The target was a DUF982 domain-containing protein from the Rhizobium/Agrobacterium group, and the sequence used may represent a single domain of it.

Target sequence: MESGTNGSNFNLIGWRSSNVTSSIKRVFRPLRFDREGNGCIFIGSVEDAIEFVADSWPVRAGEAYENALQACIDGINDRISPNAVRQILYSSATAAGLHVSE

The binder was a nanobody of 120 residues, numbered here sequentially along the chain rather than by an antibody scheme.

Starting nanobody sequence: QVQLVESGGGLVQAGGSLRLSCAASGSIFRIFAMGWYRQAPGKQREVVATSRSNGKTNYADSVKGRFTISRDNDKNTVDLQMNNLKPEDTADYYCRALIIERGGSLDIYWGQGTQVTVSS

Here is the predicted structure of the unmutated complex.
Amino acid sequence: MESGTNGSNFNLIGWRSSNVTSSIKRVFRPLRFDREGNGCIFIGSVEDAIEFVADSWPVRAGEAYENALQACIDGINDRISPNAVRQILYSSATAAGLHVSE
Amino acid sequence: QVQLVESGGGLVQAGGSLRLSCAASGSIFRIFAMGWYRQAPGKQREVVATSRSNGKTNYADSVKGRFTISRDNDKNTVDLQMNNLKPEDTADYYCRALIIERGGSLDIYWGQGTQVTVSS
Repeated sequence: MESGTNGSNFNLIGWRSSNVTSSIKRVFRPLRFDREGNGCIFIGSVEDAIEFVADSWPVRAGEAYENALQACIDGINDRISPNAVRQILYSSATAAGLHVSE
Repeated sequence: QVQLVESGGGLVQAGGSLRLSCAASGSIFRIFAMGWYRQAPGKQREVVATSRSNGKTNYADSVKGRFTISRDNDKNTVDLQMNNLKPEDTADYYCRALIIERGGSLDIYWGQGTQVTVSS
């Protein structure tokens, strides 16, 4: 939980997605996604969420998928907070039948 | 800014083949998903094939075994090889991509479409 800093420097020029070596991420309290018979993954940032939705979402169509994708877009563009992304991702994943927990 | 441009559409007889191509250009930092959608008259737009950034592909059941999506990340292109075409494949075909611009904006982009007509 970083203390919030209001300002434009968090909308970095030259956005970096899943590369964590030099990037500021839009963090939120992680969500846990269980895979069928096969461990779990944790998603704790908007940057990780877009990688997950873009590459791991099981059905590439439908309202749940499009809502999750739009939330990630809105979060990367700083239109909604990282926590708002988290909540939309949780509800969309639940609607899609994914095994997600807080 | 960022543009997707489709090419390769046209008129073909049933059983024939076409190859669609989509090129992304502009101030691109990264492309995540790219894919092809289609819309027949009076129907909703539907997904045909997608290519994820990790190389995984997905196909609509109606095109499996006949269509092949391929992606060239160096050229920022996605192609759709369509074999054994059927009249039911007649539609406007649209390229879609999820793209981060160099300025950091992320969005979904659509091409203007290319018409495929399959005559019987």

The site was a largely helical surface running from target Ile50 to Arg79. It combined hydrophobic residues (Ile50, Ala54, Val59, Leu69, Ile73 and Ile76) with charged ones (Glu51, Asp55, Arg60 and Glu66). All structures and binding changes were computed, not measured, and reflect a prediction model's assessment of each interface.

The first design put aspartate in place of Gly103 in the nanobody's CDR3 and was predicted to bind far worse than the starting sequence. The glycine had made no stable contact with the target, and the variant could not be placed reliably, so the contacts did not explain the result. The loop may have needed glycine's backbone freedom, or may have tolerated a negative charge poorly.

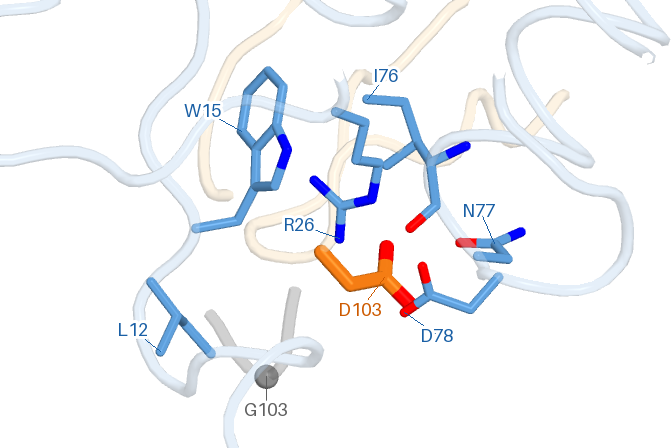
Aspartate in place of Gly103, overlaid on the earlier pose near target Trp15, Ile76, Asn77 and Asp78, with the old side chain gray, the new one orange and target residues blue. Throughout, dashed lines are the polar contacts of just the one model drawn; the text counts only contacts that most of the models share.

Methionine in place of Ile100 and tyrosine in place of Leu106, both in CDR3, were predicted to destabilize the complex severely. Ile100 had rested on target Trp15. Leu106 had lain against target Ile50, Ile73 and Ile76, with its backbone hydrogen-bonded to Asn77. The variant's position on the target was uncertain. A bulky, polar-tipped ring may have suited this aliphatic patch poorly, although the two swaps could not be separated.

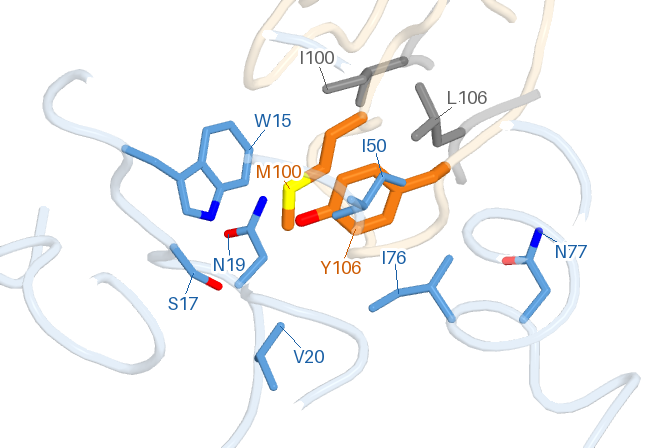
Tyrosine in place of Leu106 and methionine in place of Ile100, with target Trp15, Val20, Ile50, Ile76 and Asn77.

In CDR2, tyrosine in place of Arg52 together with asparagine in place of Ser53 greatly underperformed in silico. Arg52 had hydrogen-bonded to the backbone of target Asp55 and Trp57, while lying close to the like charge of target Arg60. Ser53 had bonded to Asp55 through both its backbone and its side chain. No dependable binding mode emerged, and either swap could have disturbed this polar network.

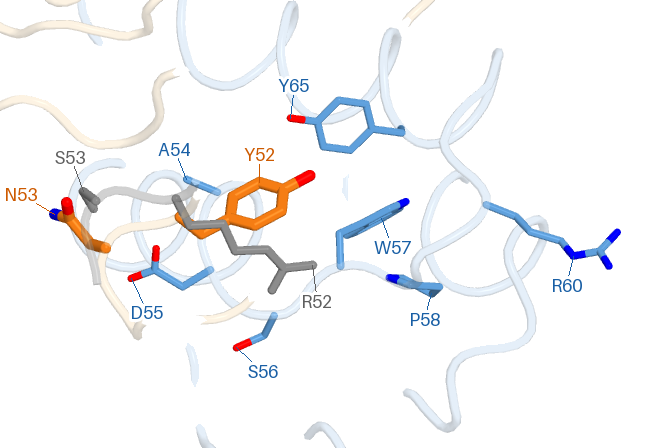
Tyrosine in place of Arg52 and asparagine in place of Ser53, with target Asp55, Trp57 and Arg60.

A design with phenylalanine in place of both Asn54 (CDR2) and Leu98 (CDR3) was expected to be a much weaker binder. Asn54 had sat against target Asp55, and Leu98 against target Ile50, Leu69 and Ile73. The model could not settle on an arrangement for the complex. Crowding around position 98 and a nonpolar ring beside Asp55 were both plausible causes. The starting sequence remained the running best.

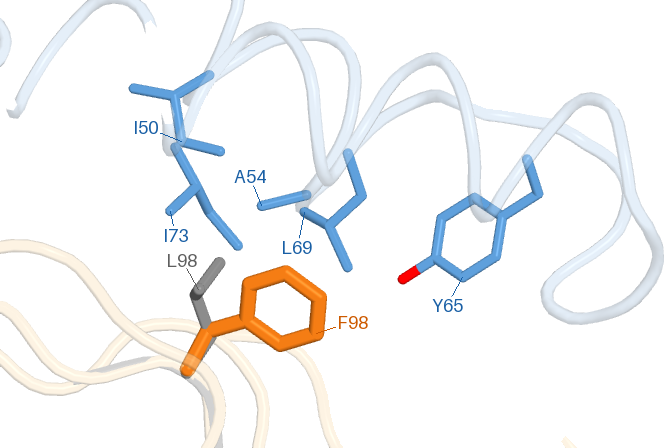
Phenylalanine in place of Leu98, overlaid on the earlier pose with target Ile50, Leu69 and Ile73.

Isoleucine in place of the nanobody's Thr50 and glycine in place of Ser53, both in CDR2, were predicted to improve binding greatly, and this design became the running best. Thr50 had only grazed target Arg60, and the isoleucine made no lasting contact. Gly53 kept the backbone hydrogen bond to target Asp55 but gave up the side-chain one, and nanobody Arg52 no longer pressed against target Arg60. These contacts did not readily account for the gain. A better loop conformation or less repulsion between the arginines might have contributed, but neither swap was tested alone.

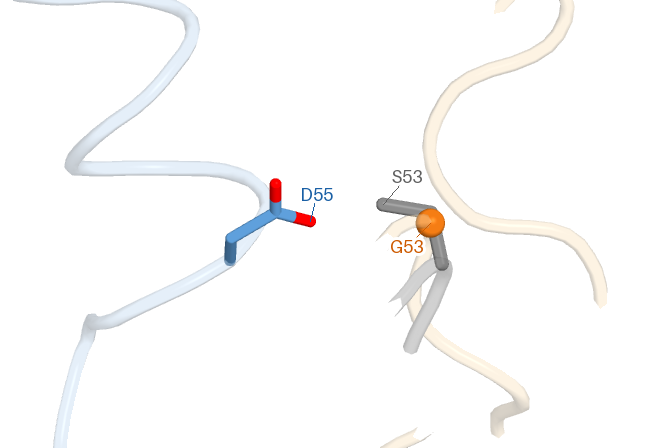
Glycine in place of Ser53, with target Asp55.

Glutamate in place of Arg52, combined with asparagine in place of Arg96 in CDR3, was predicted to impair binding severely. Arg52 had bonded to the backbone of target Asp55 and Trp57, and Arg96 had formed a salt bridge with target Glu66. The variant had no reliable placement. Each swap removed a positive charge facing an acidic residue, and the glutamate probably added repulsion from Asp55.

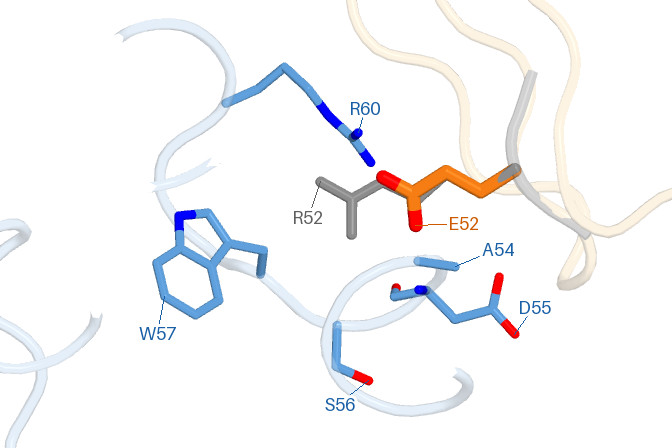
Glutamate in place of Arg52, overlaid on the earlier pose with target Asp55, Trp57 and Arg60.

With alanine in place of Arg96 as its only swap, the next design was predicted to bind far worse. Alanine could not reproduce the salt bridge to target Glu66, and the model found no convincing complex. This suggested that the long, positively charged side chain was an important anchor.

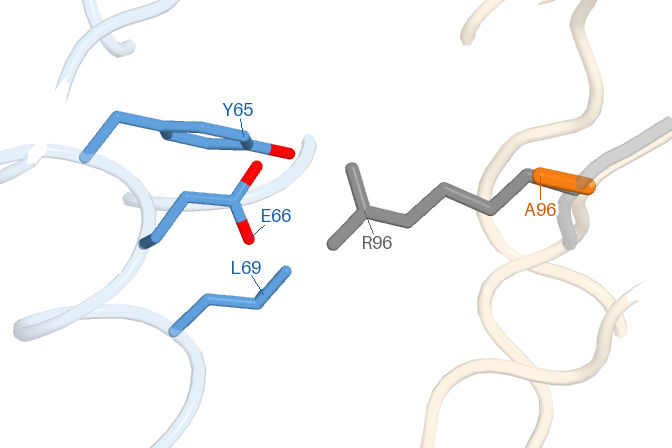
Alanine in place of Arg96, overlaid on the earlier pose with target Tyr65, Glu66 and Leu69.

Aspartate in place of Arg52 also underperformed in silico by a wide margin. The arginine had donated hydrogen bonds to the target backbone at Asp55 and Trp57, and the variant's orientation was left unresolved. A short carboxylate cannot donate such bonds, and it would probably be repelled by Asp55. The cost could have come from adding the acid as well as from removing the arginine.

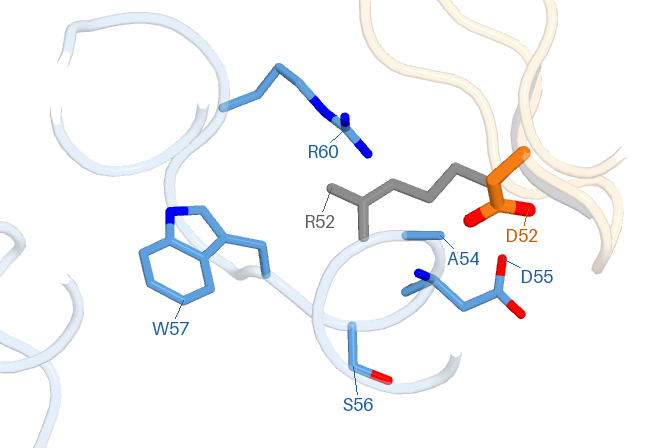
Aspartate in place of Arg52, overlaid on the earlier pose with target Ala54, Asp55, Trp57 and Arg60.

Tyrosine in place of Asn58 (CDR2) and methionine in place of Ile100 (CDR3) were predicted to stabilize the complex, and both were carried forward. Asn58 had lacked a persistent contact in the running best, whereas the tyrosine brushed target Arg60. Position 100 went from lying against target Val20 to lightly touching Ile76. Elsewhere, nanobody Phe32 gained contact with target Ile50, and nanobody Phe29 left target Trp15. The benefit may therefore have come from a shift toward the helical hydrophobic patch, since the new side chains themselves made little contact.

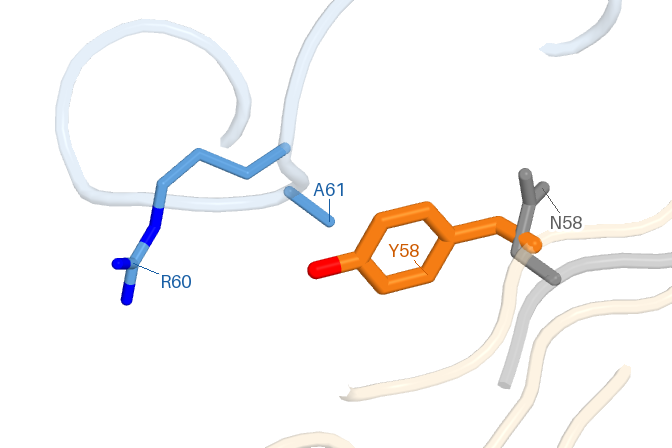
Tyrosine in place of Asn58, with target Arg60 and Ala61.

Restoring isoleucine in place of Met100 gave a design expected to be a weaker binder, so methionine stayed. The light touch on target Ile76 disappeared, and isoleucine found no regular partner. This single swap supported a contribution from methionine, perhaps through its longer, more flexible side chain, although so marginal a contact was an incomplete explanation.

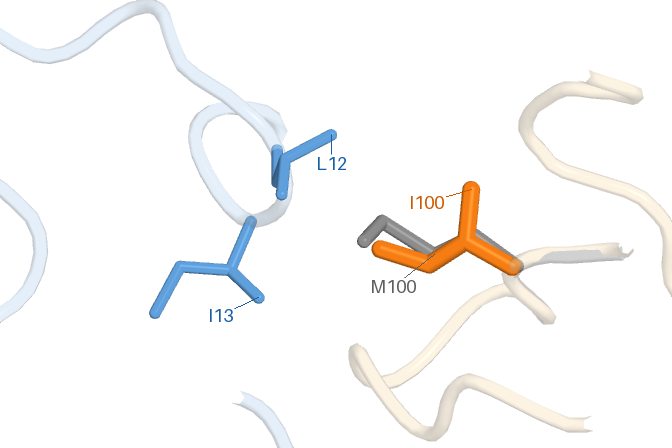
Isoleucine in place of Met100, with the earlier binder overlaid on the new pose near target Leu12 and Ile13.

Leucine in place of Ala33 in CDR1 outperformed the running best in silico and was adopted. Alanine had not consistently reached the target, whereas leucine nestled against target Ala54 and Leu69. The larger aliphatic side chain appeared to fill unused space and extend the hydrophobic center of the interface.

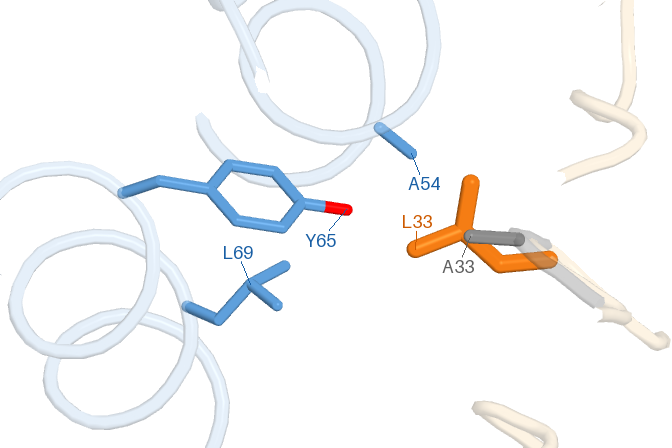
Leucine in place of Ala33, with target Ala54, Tyr65 and Leu69.

Glutamine in place of Leu33 and tyrosine in place of Leu106 were together predicted to bind far worse. Gln33 traded leucine's nonpolar contacts for hydrogen bonds to target Tyr65 and the backbone of Ala54. Tyr106 retained target Ile50, Ile76 and the backbone bond to Asn77, but lost Ile73. Nanobody Phe32 also moved from target Ile50 and Ala54 to Glu51, and Arg52 lost its bond to the Ala54 backbone. The new hydrogen bonds, including those from nanobody Tyr37 to target Glu66 and from Gly53 to target Asp55, apparently did not compensate for the lost hydrophobic packing. Neither swap could be singled out.

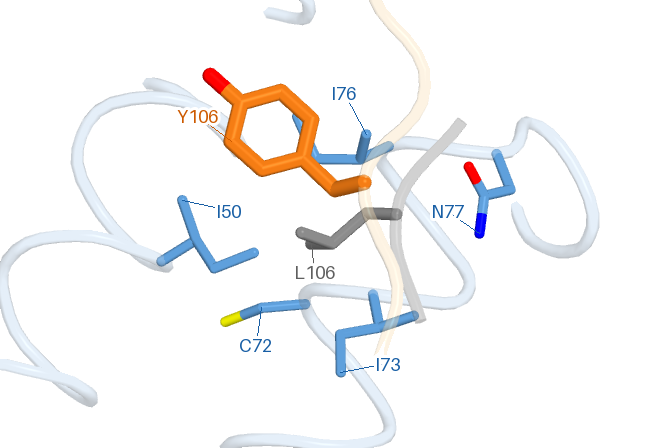
Tyrosine in place of Leu106, with target Ile50, Ile73, Ile76 and Asn77.

Leucine in place of Arg52, with methionine in place of Ile108 in CDR3, left predicted binding about the same, and the running best was retained. Position 52 gave up its hydrogen bonds to the backbone of target Ala54 and Trp57 and leaned on Arg60 instead. Position 108 moved from target Ile73 to Leu69, which nanobody Leu33 no longer contacted. Nanobody Ile50 shifted from target Val59 to Arg60, and Tyr58 bonded to the Arg60 backbone. Arg52 was thus replaceable in this setting, possibly because leucine allowed alternative packing without bringing a negative charge near Asp55.

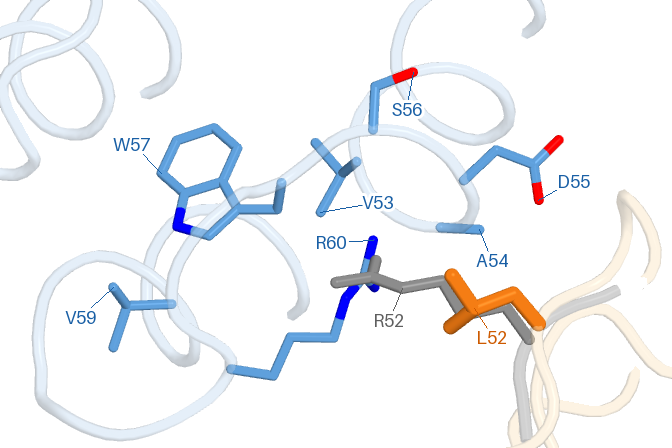
Leucine in place of Arg52, with target Ala54, Asp55, Trp57, Val59 and Arg60.

Leucine in place of Ile108 made no appreciable difference in silico and was not kept. Both side chains rested on target Ile73, suggesting that this contact did not depend on the exact branching of the aliphatic residue.

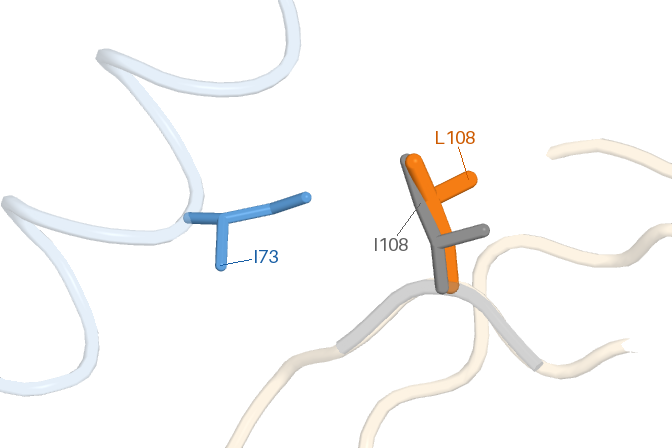
Leucine in place of Ile108, with target Ile73.

Valine in place of Phe32 and arginine in place of Leu33, both in CDR1, were predicted to destabilize the complex markedly. Phe32 had covered target Ile50 and Ala54, while valine merely skimmed Trp15. Arg33 stayed against target Ala54 and hydrogen-bonded to its backbone and to Tyr65, but lost Leu69. Nanobody Asp107 gained a salt bridge with target Arg79, and Arg52 lost its bond to the Ala54 backbone. As in the glutamine design, added polar contacts seemed a poor exchange for hydrophobic coverage, though each swap's share was unknown.

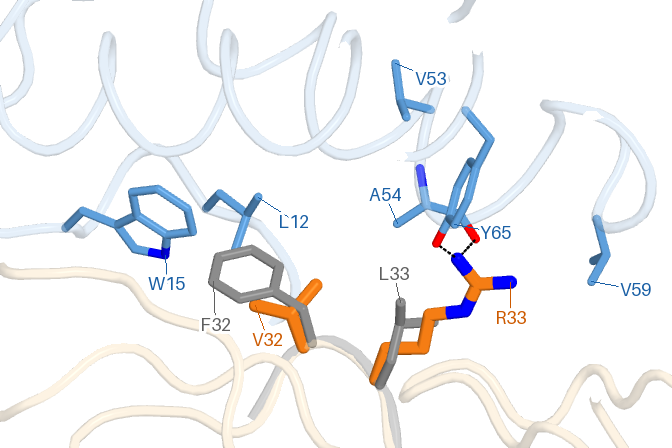
Arginine in place of Leu33 and valine in place of Phe32, with the earlier binder overlaid on the new pose near target Trp15, Ala54 and Tyr65.

Aspartate in place of Asn54 and asparagine in place of Tyr58, both in CDR2, were predicted to bind about as well as the running best and were not carried forward. Asp54 stayed against target Asp55 and added a backbone hydrogen bond, but brought like charges together. Asn58 exchanged tyrosine's packing on target Val59 for contact and a hydrogen bond with Arg60. Nanobody Ile50 also moved from Val59 to Arg60, Leu33 lost target Leu69, and Arg52 shifted a backbone bond from target Ala54 to Asp55 while approaching Arg60. The gains and losses may have roughly cancelled.

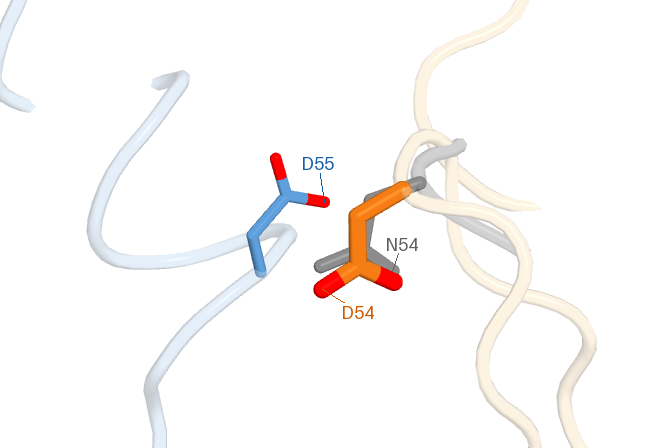
Aspartate in place of Asn54, with target Asp55.

The best design overall was the one that introduced Leu33, and it also carried Ile50, Gly53, Tyr58 and Met100. It was predicted to bind far better than the starting nanobody, and its interface was modelled with confidence.

Final nanobody sequence: QVQLVESGGGLVQAGGSLRLSCAASGSIFRIFLMGWYRQAPGKQREVVAISRGNGKTYYADSVKGRFTISRDNDKNTVDLQMNNLKPEDTADYYCRALIMERGGSLDIYWGQGTQVTVSS

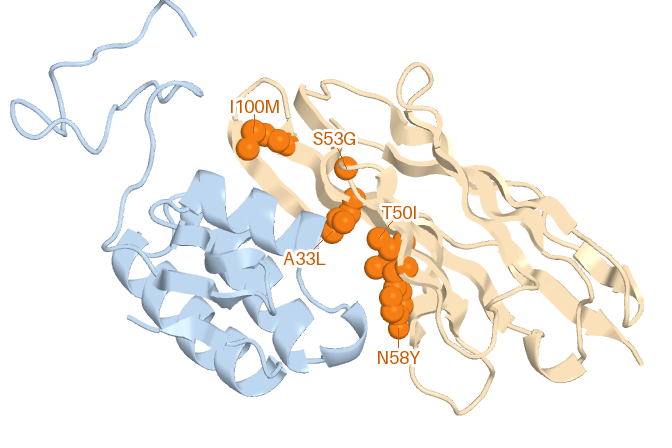
The whole final complex, with the target pale blue, the nanobody pale orange and the side chains that differ from the start shown as orange spheres.

Overall, the predictions favored hydrophobic coverage of target Ile50, Ala54, Leu69, Ile73 and Ile76. The nanobody supplied this through aromatic Phe32 and aliphatic Leu33, Leu98, Leu106 and Ile108, with leucine serving equally well at position 108. Methionine was preferred to isoleucine at position 100. Around this center, Arg96 paired with target Glu66 and was predicted to be costly to remove, while Arg30, which was never varied, paired with target Glu51. In CDR2, the predictions favored Ile50 and Gly53 as a pair, with that isoleucine ultimately lying against target Val59 and Tyr65. Arg52 bonded to the target backbone, although leucine at 52, aspartate at 54 and asparagine at 58 were tolerated in combined swaps.

The clearest changes to avoid were an acid at nanobody position 52, aspartate at 103 and loss of Arg96. With less certainty, because they were tested only in pairs, the predictions also disfavored polar or charged residues at 33, a small residue at 32, asparagine at 53 and aromatic rings at 52, 54, 98 or 106.